The target is chloroplastic thioredoxin Y from rice (Oryza sativa subsp. japonica), represented here by its thioredoxin domain. The binder is a 116-residue nanobody.

Target sequence: VQAKKQTFSSFDELLEKSEKPVLVDFYATWCGPCQYMVPILQEVSEKLGDKIQVVKIDTEKYTSIANRYQIEALPTFIIFKNGKPCHRFEGALPANQLIQQIESALE

Starting nanobody: EVQLVESGGGLVQPGRSLTLSCAASGFTVSTWEMGWYRQAPGKQRELVAAIFGSWIYYADSVKGRFTISRDNAKNSIYLQMNSLRPEDTALYYCAARKVGKLELYWGQGTQVTVSS

This is the structural model for those sequences.
């Protein structure tokens, strides 16, 4: 298992190589608002599937990545374009509001 | 000041049961995310069970054997551990997190040893 090394390399590589924006969901397994977002993220992924890539980062497993982006609230969403963060928001929200956040970042 | 005090650990034979308790102060358990972690010697601390509102989580290794519960009047959570196995031997920690925050608060832990 190369989780720590490959995770750091894989995450940075994914952001750099993605040809579409990446929505990153920073979460924790037993975080209540994070669990609320599970079906919502699935709905959004289905509706916007070709426009954005959704990635989830478990902040308890990948503490170095969480610290790098100064995650202090759960869930935290960061949208990356061309490997760089361009939009950030915190907290659970309904699918239509999440779509609005994503679409605002895509313009 | 947030404080978590675990109790109820001990030495038990395989197949027996134990109930762990965690008394909380400095916050109301019904409004925070509460959980149990364990750490066996030489291993990383792992989440065992958690409760928030009506949401309950169990690790696969304990599903069907462990039950987490909350008593709001006593500001406490519990872990009922049935059908204990030697691999459940660990230091068990109560953990708490304010909704929407990343920081975990920890108790001092209570030792559970399952041995014949």
């Amino acid at each position: 298992v190369q989780a720590k090394k490959q995770t750091f390399s894989s995450f940075d590589e994914l952001l750099e190589k993605s040809e579409k924006p990446v929505l990153v969901d920073f979460y924790a397994t037993w975080c209540g608002p994070c669990q609320y977002m599970v079906p919502i993220l699935q709905e959004v992924s289905e509706k916007l599937g070709d426009k954005i890539q959704v990635v989830k980062i478990d902040t308890e497993k990948y503490t170095s990545i969480a610290n790098r982006y100064q995650i202090e609230a759960l869930p935290t969403f960061i949208i990356f374009k061309n490997g760089k963060p361009c939009h950030r928001f915190e907290g659970a929200l309904p699918a239509n509001q999440l779509i609005q956040q994503i679409e605002s970042a895509l313009e | 000041e947030v404080q978590l005090v675990e109790s109820g650990g001990g030495l038990v034979q395989p197949g027996r049961s134990l109930t762990l308790s965690c008394a909380a102060s400095g916050f109301t358990v019904s409004t925070w995310e509460m959980g149990w972690y364990r750490q066996a010697p030489g291993k990383q601390r792992e989440l065992v069970a958690a409760i928030f509102g009506s949401w309950i989580y169990y690790a696969d290794s304990v599903k069907g054997r462990f039950t987490i519960s909350r008593d709001n009047a006593k500001n406490s959570i519990y872990l009922q551990m049935n059908s204990l196995r030697p691999e459940d031997t660990a230091l068990y920690y109560c953990a708490a997190r304010k909704v929407g925050k990343l920081e975990l608060y920890w108790g001092q832990g209570t030792q559970v040893t399952v041995s014949s």

The site spans the target's A28 to Y36 segment, including W30 and C31, a patch around T59 and E60, and the loop from I71 to L74. Numbering runs sequentially along each chain and follows no antibody scheme. All structures and substitution effects here are computed predictions, not measurements. Each nanobody mutant is made from, and compared with, the baseline, meaning the best design so far.

The first mutant is E33I, in CDR1, where the glutamate rests against target W30 and C31 and hydrogen bonds to the backbone of G32. Against the target, this form is predicted to perform worse than the baseline, so E33 stays. The mutant cannot be placed reliably, plausibly because an isoleucine side chain cannot supply that hydrogen bond.

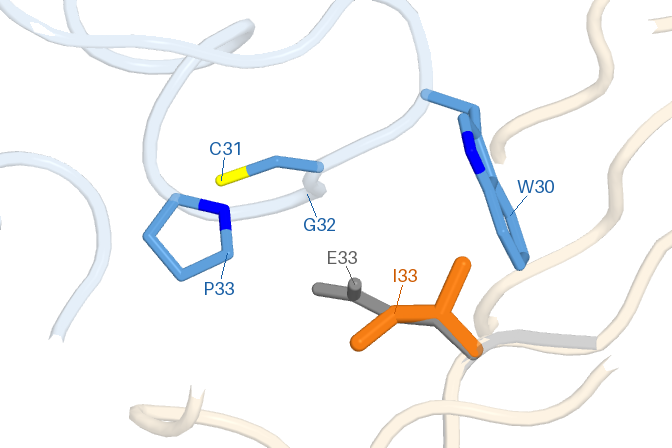
E33I beside target W30, C31, G32 and P33, with the old side chain gray, the new one orange and target residues blue. Here and below, any dashes link polar atoms that lie close in one sampled model; the text goes by what most predictions agree on, which may be fewer bonds.

F52S replaces a CDR2 ring lying against target G32, while K101R changes a CDR3 lysine that grazes target E72, A73 and L74. If both were made, binding would probably improve, and this mutant becomes the baseline. S52 hardly reaches G32, but R101 settles against E72. Arginine may suit that acidic neighbor, although either substitution could account for the gain.

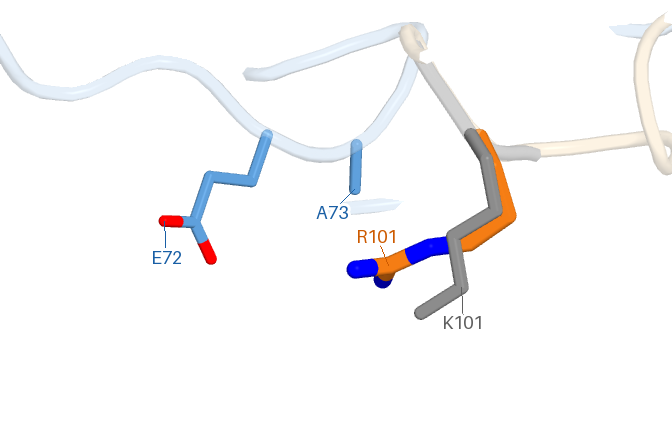
K101R beside target E72 and A73.

R101I removes that arginine from target E72, and L102A shortens a CDR3 leucine touching target T59, E72 and L74. Note that the pair is expected to strengthen the complex, so both carry forward. I101 makes only glancing contact, while A102 loses T59 but keeps its other partners and a backbone hydrogen bond to E72. These reduced contacts do not explain the gain.

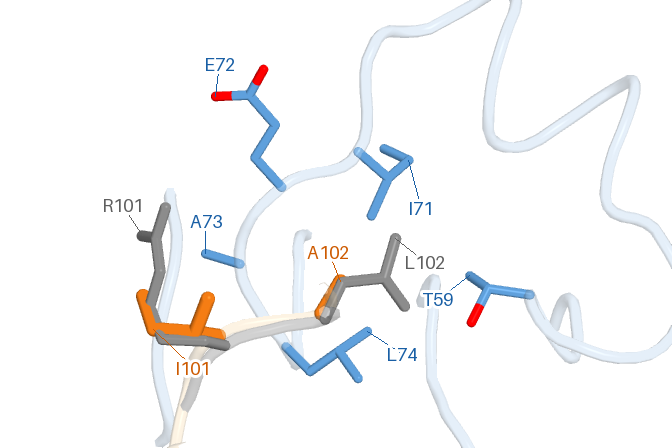
R101I and L102A with target T59 and I71 through L74.

In CDR3, R97 lies against target W30 and L74 and forms a salt bridge with E60, while I101 skims the target's E72 loop. With R97M and I101W under evaluation, the result is a far looser predicted binder than the baseline. No dependable arrangement emerges. Methionine cannot replace the charge pairing, and the bulky tryptophan may add a cost.

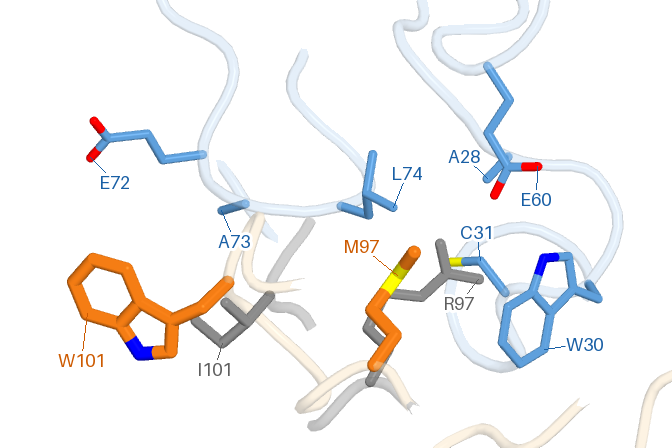
R97M and I101W with target W30, E60, E72 and L74.

S52D puts a charge where serine brushes target W30 and G32, and V99P replaces a CDR3 valine resting on target P33. My read is a probable large loss in affinity, so neither is kept. The binding geometry is uncertain. Aspartate may be costly to shield from water, or proline may restrict the loop unfavorably.

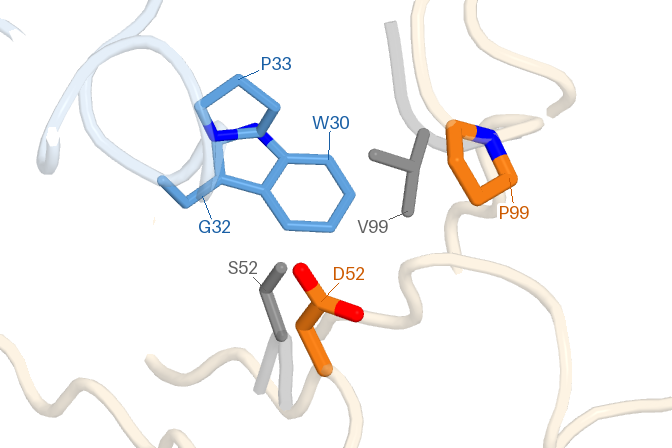
S52D and V99P near target W30, G32 and P33.

W55R changes the CDR2 tryptophan that leans on target Q35. Against the target, this form is predicted to outperform the baseline, and it takes over. R55 touches Q35 only lightly, while the binder's framework Y37 gains packing against target E60. A flexible polar side chain may let the neighboring interface settle more comfortably.

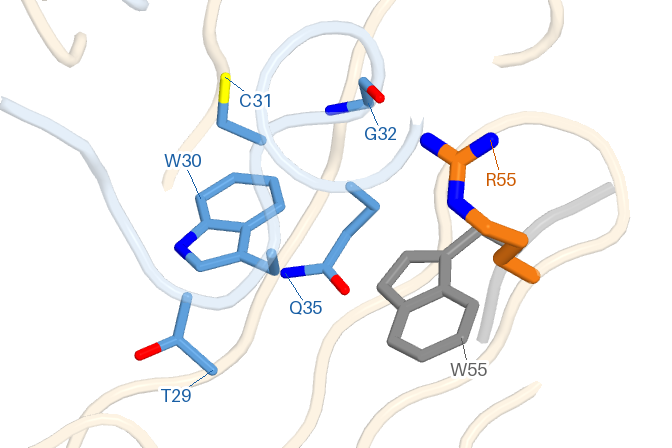
W55R with target Q35 and T29 through G32.

R97F removes the salt bridge to target E60, and G100V adds a side chain where the CDR3 backbone hydrogen bonds to target L74. If these were made, binding would probably be severely compromised, so the baseline holds. The new contacts cannot be assigned with confidence. Lost charge and crowding by the branched valine are both plausible causes.

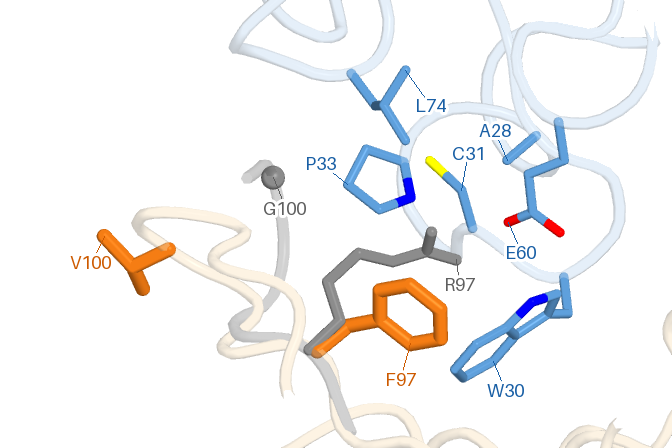
R97F and G100V with target W30, P33, E60 and L74.

E33L and G100N alter the residues that hydrogen bond to the backbones of target G32 and L74, respectively. They are expected to weaken the complex greatly and are dropped. No trustworthy pose results. Leucine lacks glutamate's polar tip, and asparagine may not fit the space or turn that glycine occupies.

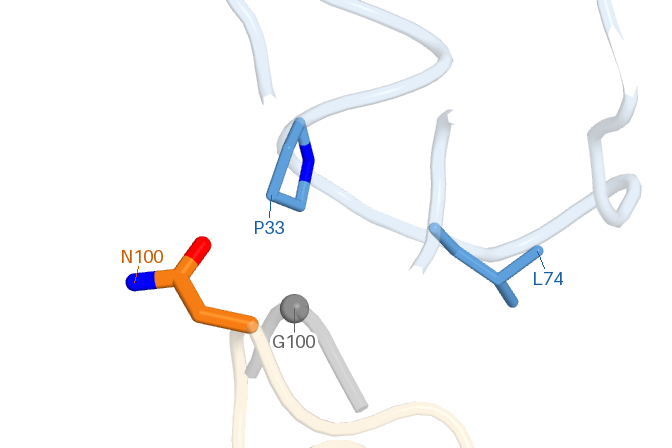
G100N beside target P33 and L74.

S52Q lengthens the serine near target W30 and G32, while R97L replaces the arginine paired with target E60. The resulting nanobody is modelled as a much looser binder than the baseline, with no clear placement. Leucine offers a nonpolar surface but no charge, which may explain the loss, though glutamine could contribute.

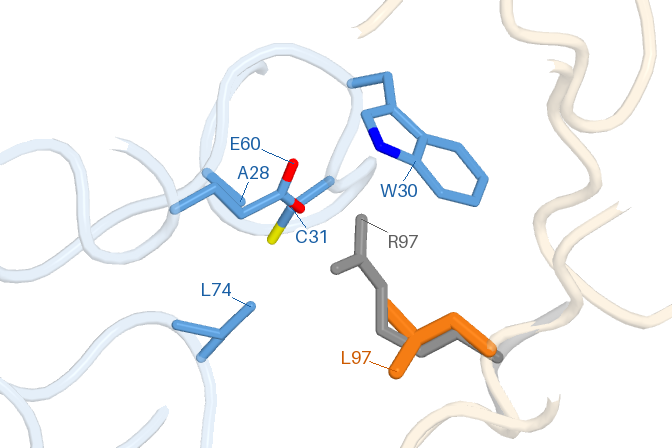
R97L among target W30, E60 and L74.

E33N shortens and neutralizes the side chain reaching target G32, and V99L enlarges the one on target P33. I read this as a probable steep fall in affinity, leaving the baseline in place. The complex is too uncertain to inspect. Asparagine can hydrogen bond but may fall short of G32, while leucine may crowd P33.

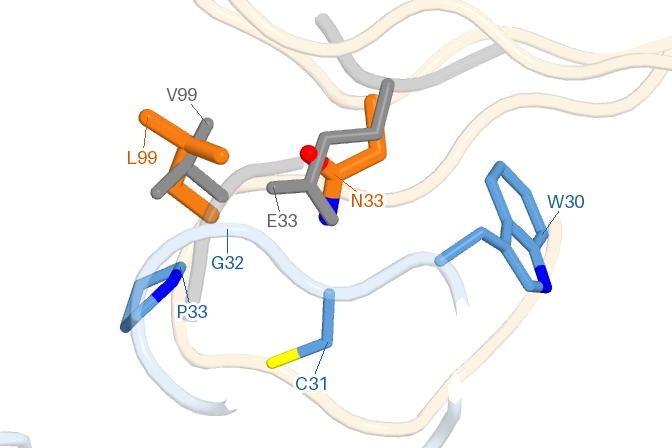
E33N and V99L with target W30 through P33.

G100W replaces the glycine bonded to the backbone of target L74, and I101M changes its neighbor, which grazes the same loop. Against the target, this form is predicted to do far worse than the baseline. Its position is unresolved. Since position 101 accepts quite different side chains, the likelier problem is tryptophan keeping the two backbones apart.

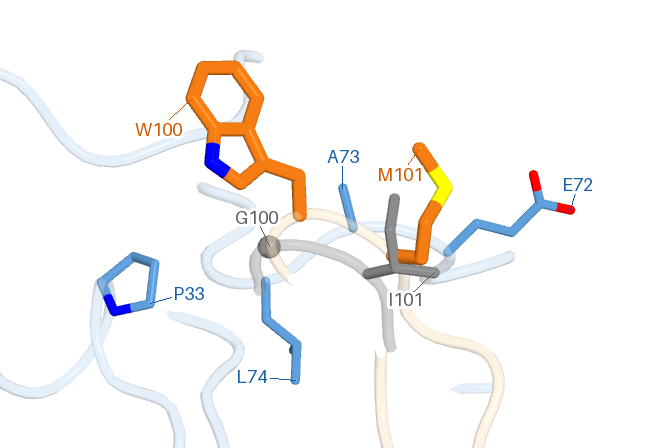
G100W and I101M with target P33 and E72 through L74.

In CDR2, A50V enlarges an alanine against target W30, and Y57H replaces a tyrosine against target T29. If both were made, binding would probably suffer greatly, so the pair is set aside. V50 still touches W30, and H57 both contacts and hydrogen bonds to it. Binder L104 gains target E60, while binder L47 loses T29. The shifts suggest a disturbed fit that a new hydrogen bond does not offset.

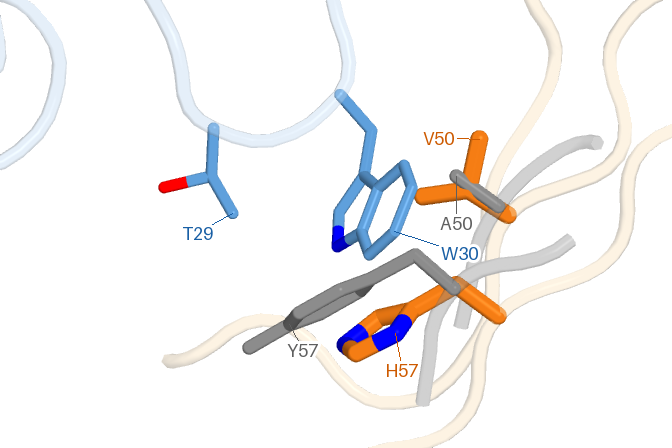
A50V and Y57H beside target T29 and W30.

Y57H alone changes just the ring on target T29. It is expected to leave the strength of the complex about unchanged, and the baseline keeps Y57. H57 only brushes T29, and binder Y37 loses its packing against target E60. The preceding loss therefore points to A50V, alone or combined with histidine, perhaps because there is little room beside target W30.

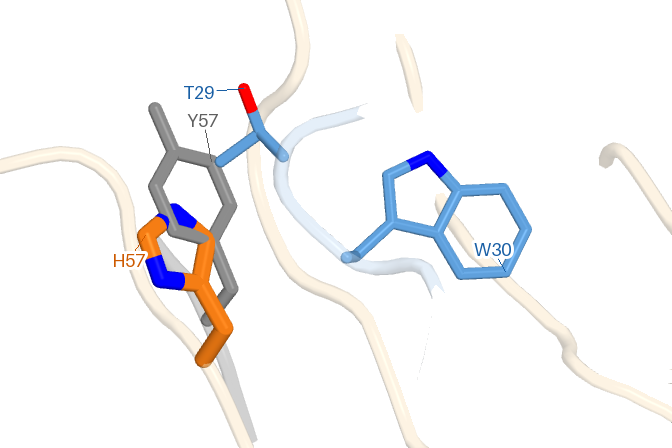
Y57H beside target T29 and W30.

G35L enlarges a CDR1 glycine that just reaches target W30, and L104N makes a CDR3 contact with that tryptophan polar. This pair gives a far looser predicted binder than the baseline, without a credible pose. Added bulk could obstruct W30, while asparagine would offer its ring less nonpolar cover.

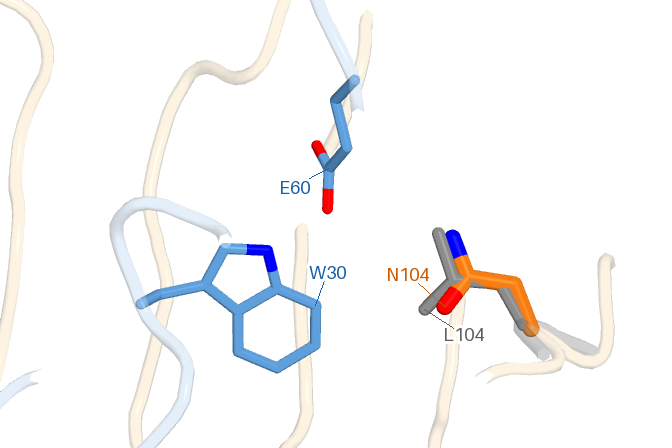
L104N near target W30 and E60.

R55L changes the light contact with target Q35, and R97F again replaces the partner of target E60. My read is that affinity probably drops sharply, so neither carries forward. The mutant has no well-defined placement. R97F fares poorly with two different companions, suggesting that an aromatic ring cannot stand in for arginine.

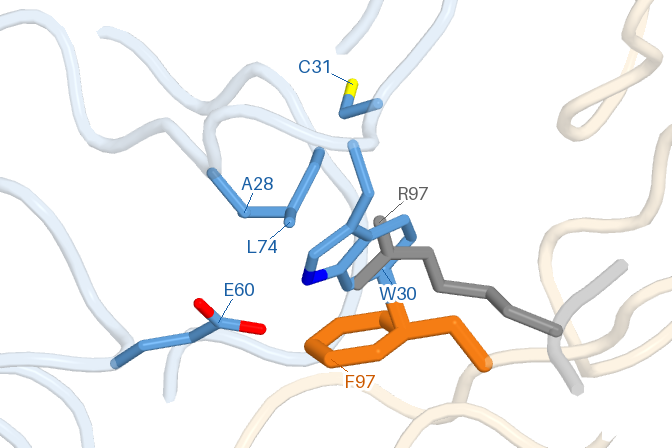
R97F among target W30, E60 and L74.

E33Y and R97I replace two charged residues that touch target W30 and bond to target G32 and E60, respectively. Against the target, this form is computed to perform far below the baseline. Its contacts are unreliable, but losing both polar anchors is a reasonable explanation.

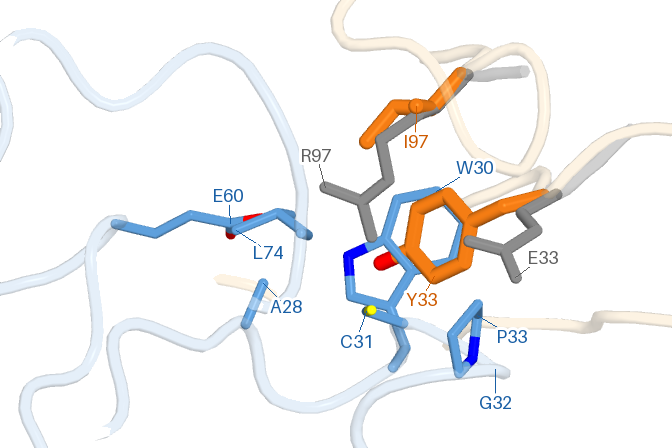
E33Y and R97I with target W30, G32, E60 and L74.

R55Y and I101R change residues that skim target Q35 and the target's E72 loop, respectively. If they were made, binding would probably be much the same, so the baseline stays. Y55 lies against target W30 and Q35, and R101 forms a salt bridge with E72 and a hydrogen bond to its backbone. Binder Y37 loses packing against target E60. Extra contacts need not help, perhaps because they replace good interactions with water.

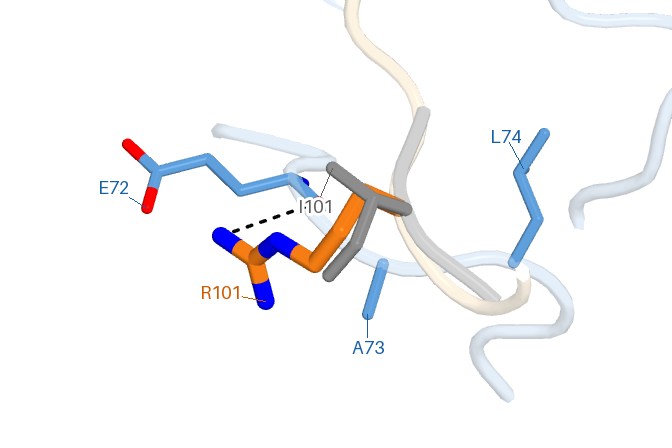
I101R beside target E72, A73 and L74.

S52F restores the ring where serine grazes target W30 and G32, and A102Y enlarges the alanine on target E72 and L74. Note that these are expected to strengthen the complex, making a new baseline. F52 covers target W30, C31 and G32, and Y102 adds target T59 and I71 while keeping the backbone bond to E72. Binder A95 gains W30, although Y37 loses packing against target E60 and L47 against target T29. The rings probably fill space along the site, but their contributions cannot be separated.

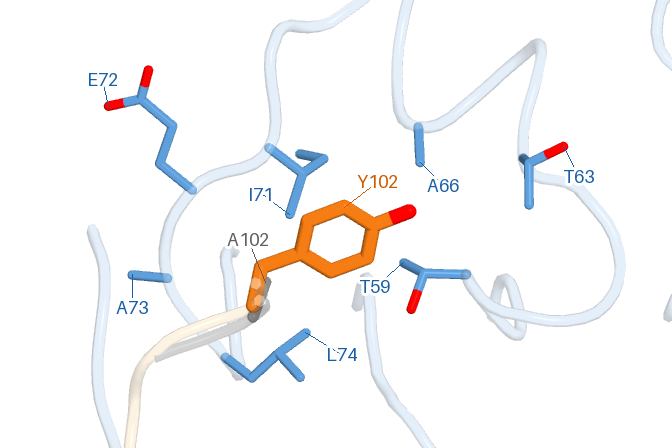
A102Y with target T59, T63, A66 and I71 through L74.

R97V replaces an arginine that now hydrogen bonds to the backbone of target W30, besides touching W30 and L74 and pairing with E60. The result is a far looser predicted binder than the baseline, with no reliable geometry. This single substitution isolates position 97 and suggests that arginine's reach and charge matter in the paired mutants too.

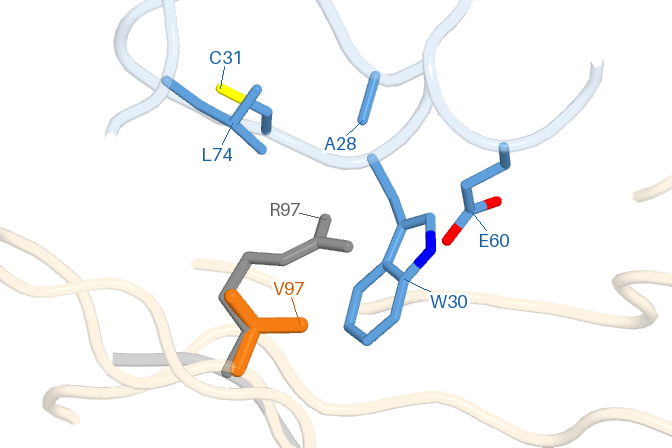
R97V among target A28, W30, C31, E60 and L74.

The best design carries W55R, K101I and L102Y relative to the start, with position 52 back at phenylalanine. Its predicted binding is far better than the starting nanobody's, and its interface is modelled with confidence.

Final nanobody: EVQLVESGGGLVQPGRSLTLSCAASGFTVSTWEMGWYRQAPGKQRELVAAIFGSRIYYADSVKGRFTISRDNAKNSIYLQMNSLRPEDTALYYCAARKVGIYELYWGQGTQVTVSS

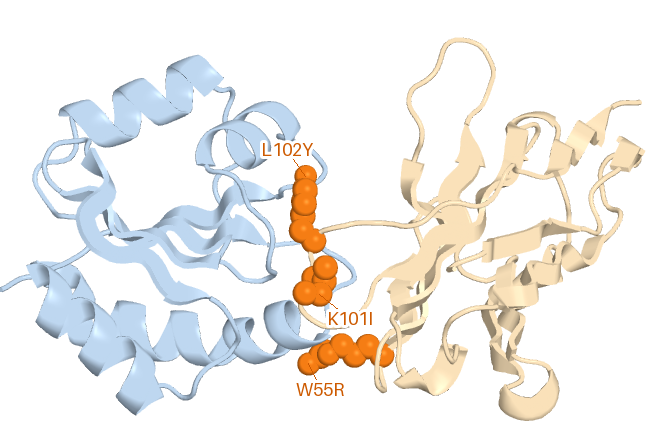
The final complex, with the target pale blue, the binder pale orange and side chains that differ from the start as orange spheres.

The predictions favor a binder that surrounds target W30 with nonpolar and aromatic side chains, here Y37, L47, A50, F52, A95 and L104, with small residues retained at 35 and 50. Around these they favor specific polar links: E33 to the backbone of target G32, Y37 to target W30 and E60, and R97 to target E60 and the W30 backbone. Single substitutions support E33 and R97 most directly.

In CDR3, the favored design rests V99 on target P33 and pairs the backbones of G100 and Y102 with target L74 and E72. Tyrosine at 102 is favored together with phenylalanine at 52. Arginine is preferred to tryptophan at 55, while 57 and 101 appear more tolerant. The predictions argue against uncharged replacements at 33 or 97 and, less certainly because the changes come in pairs, against bulk at 35, 50 or 100, proline or leucine at 99, and a polar side chain at 104.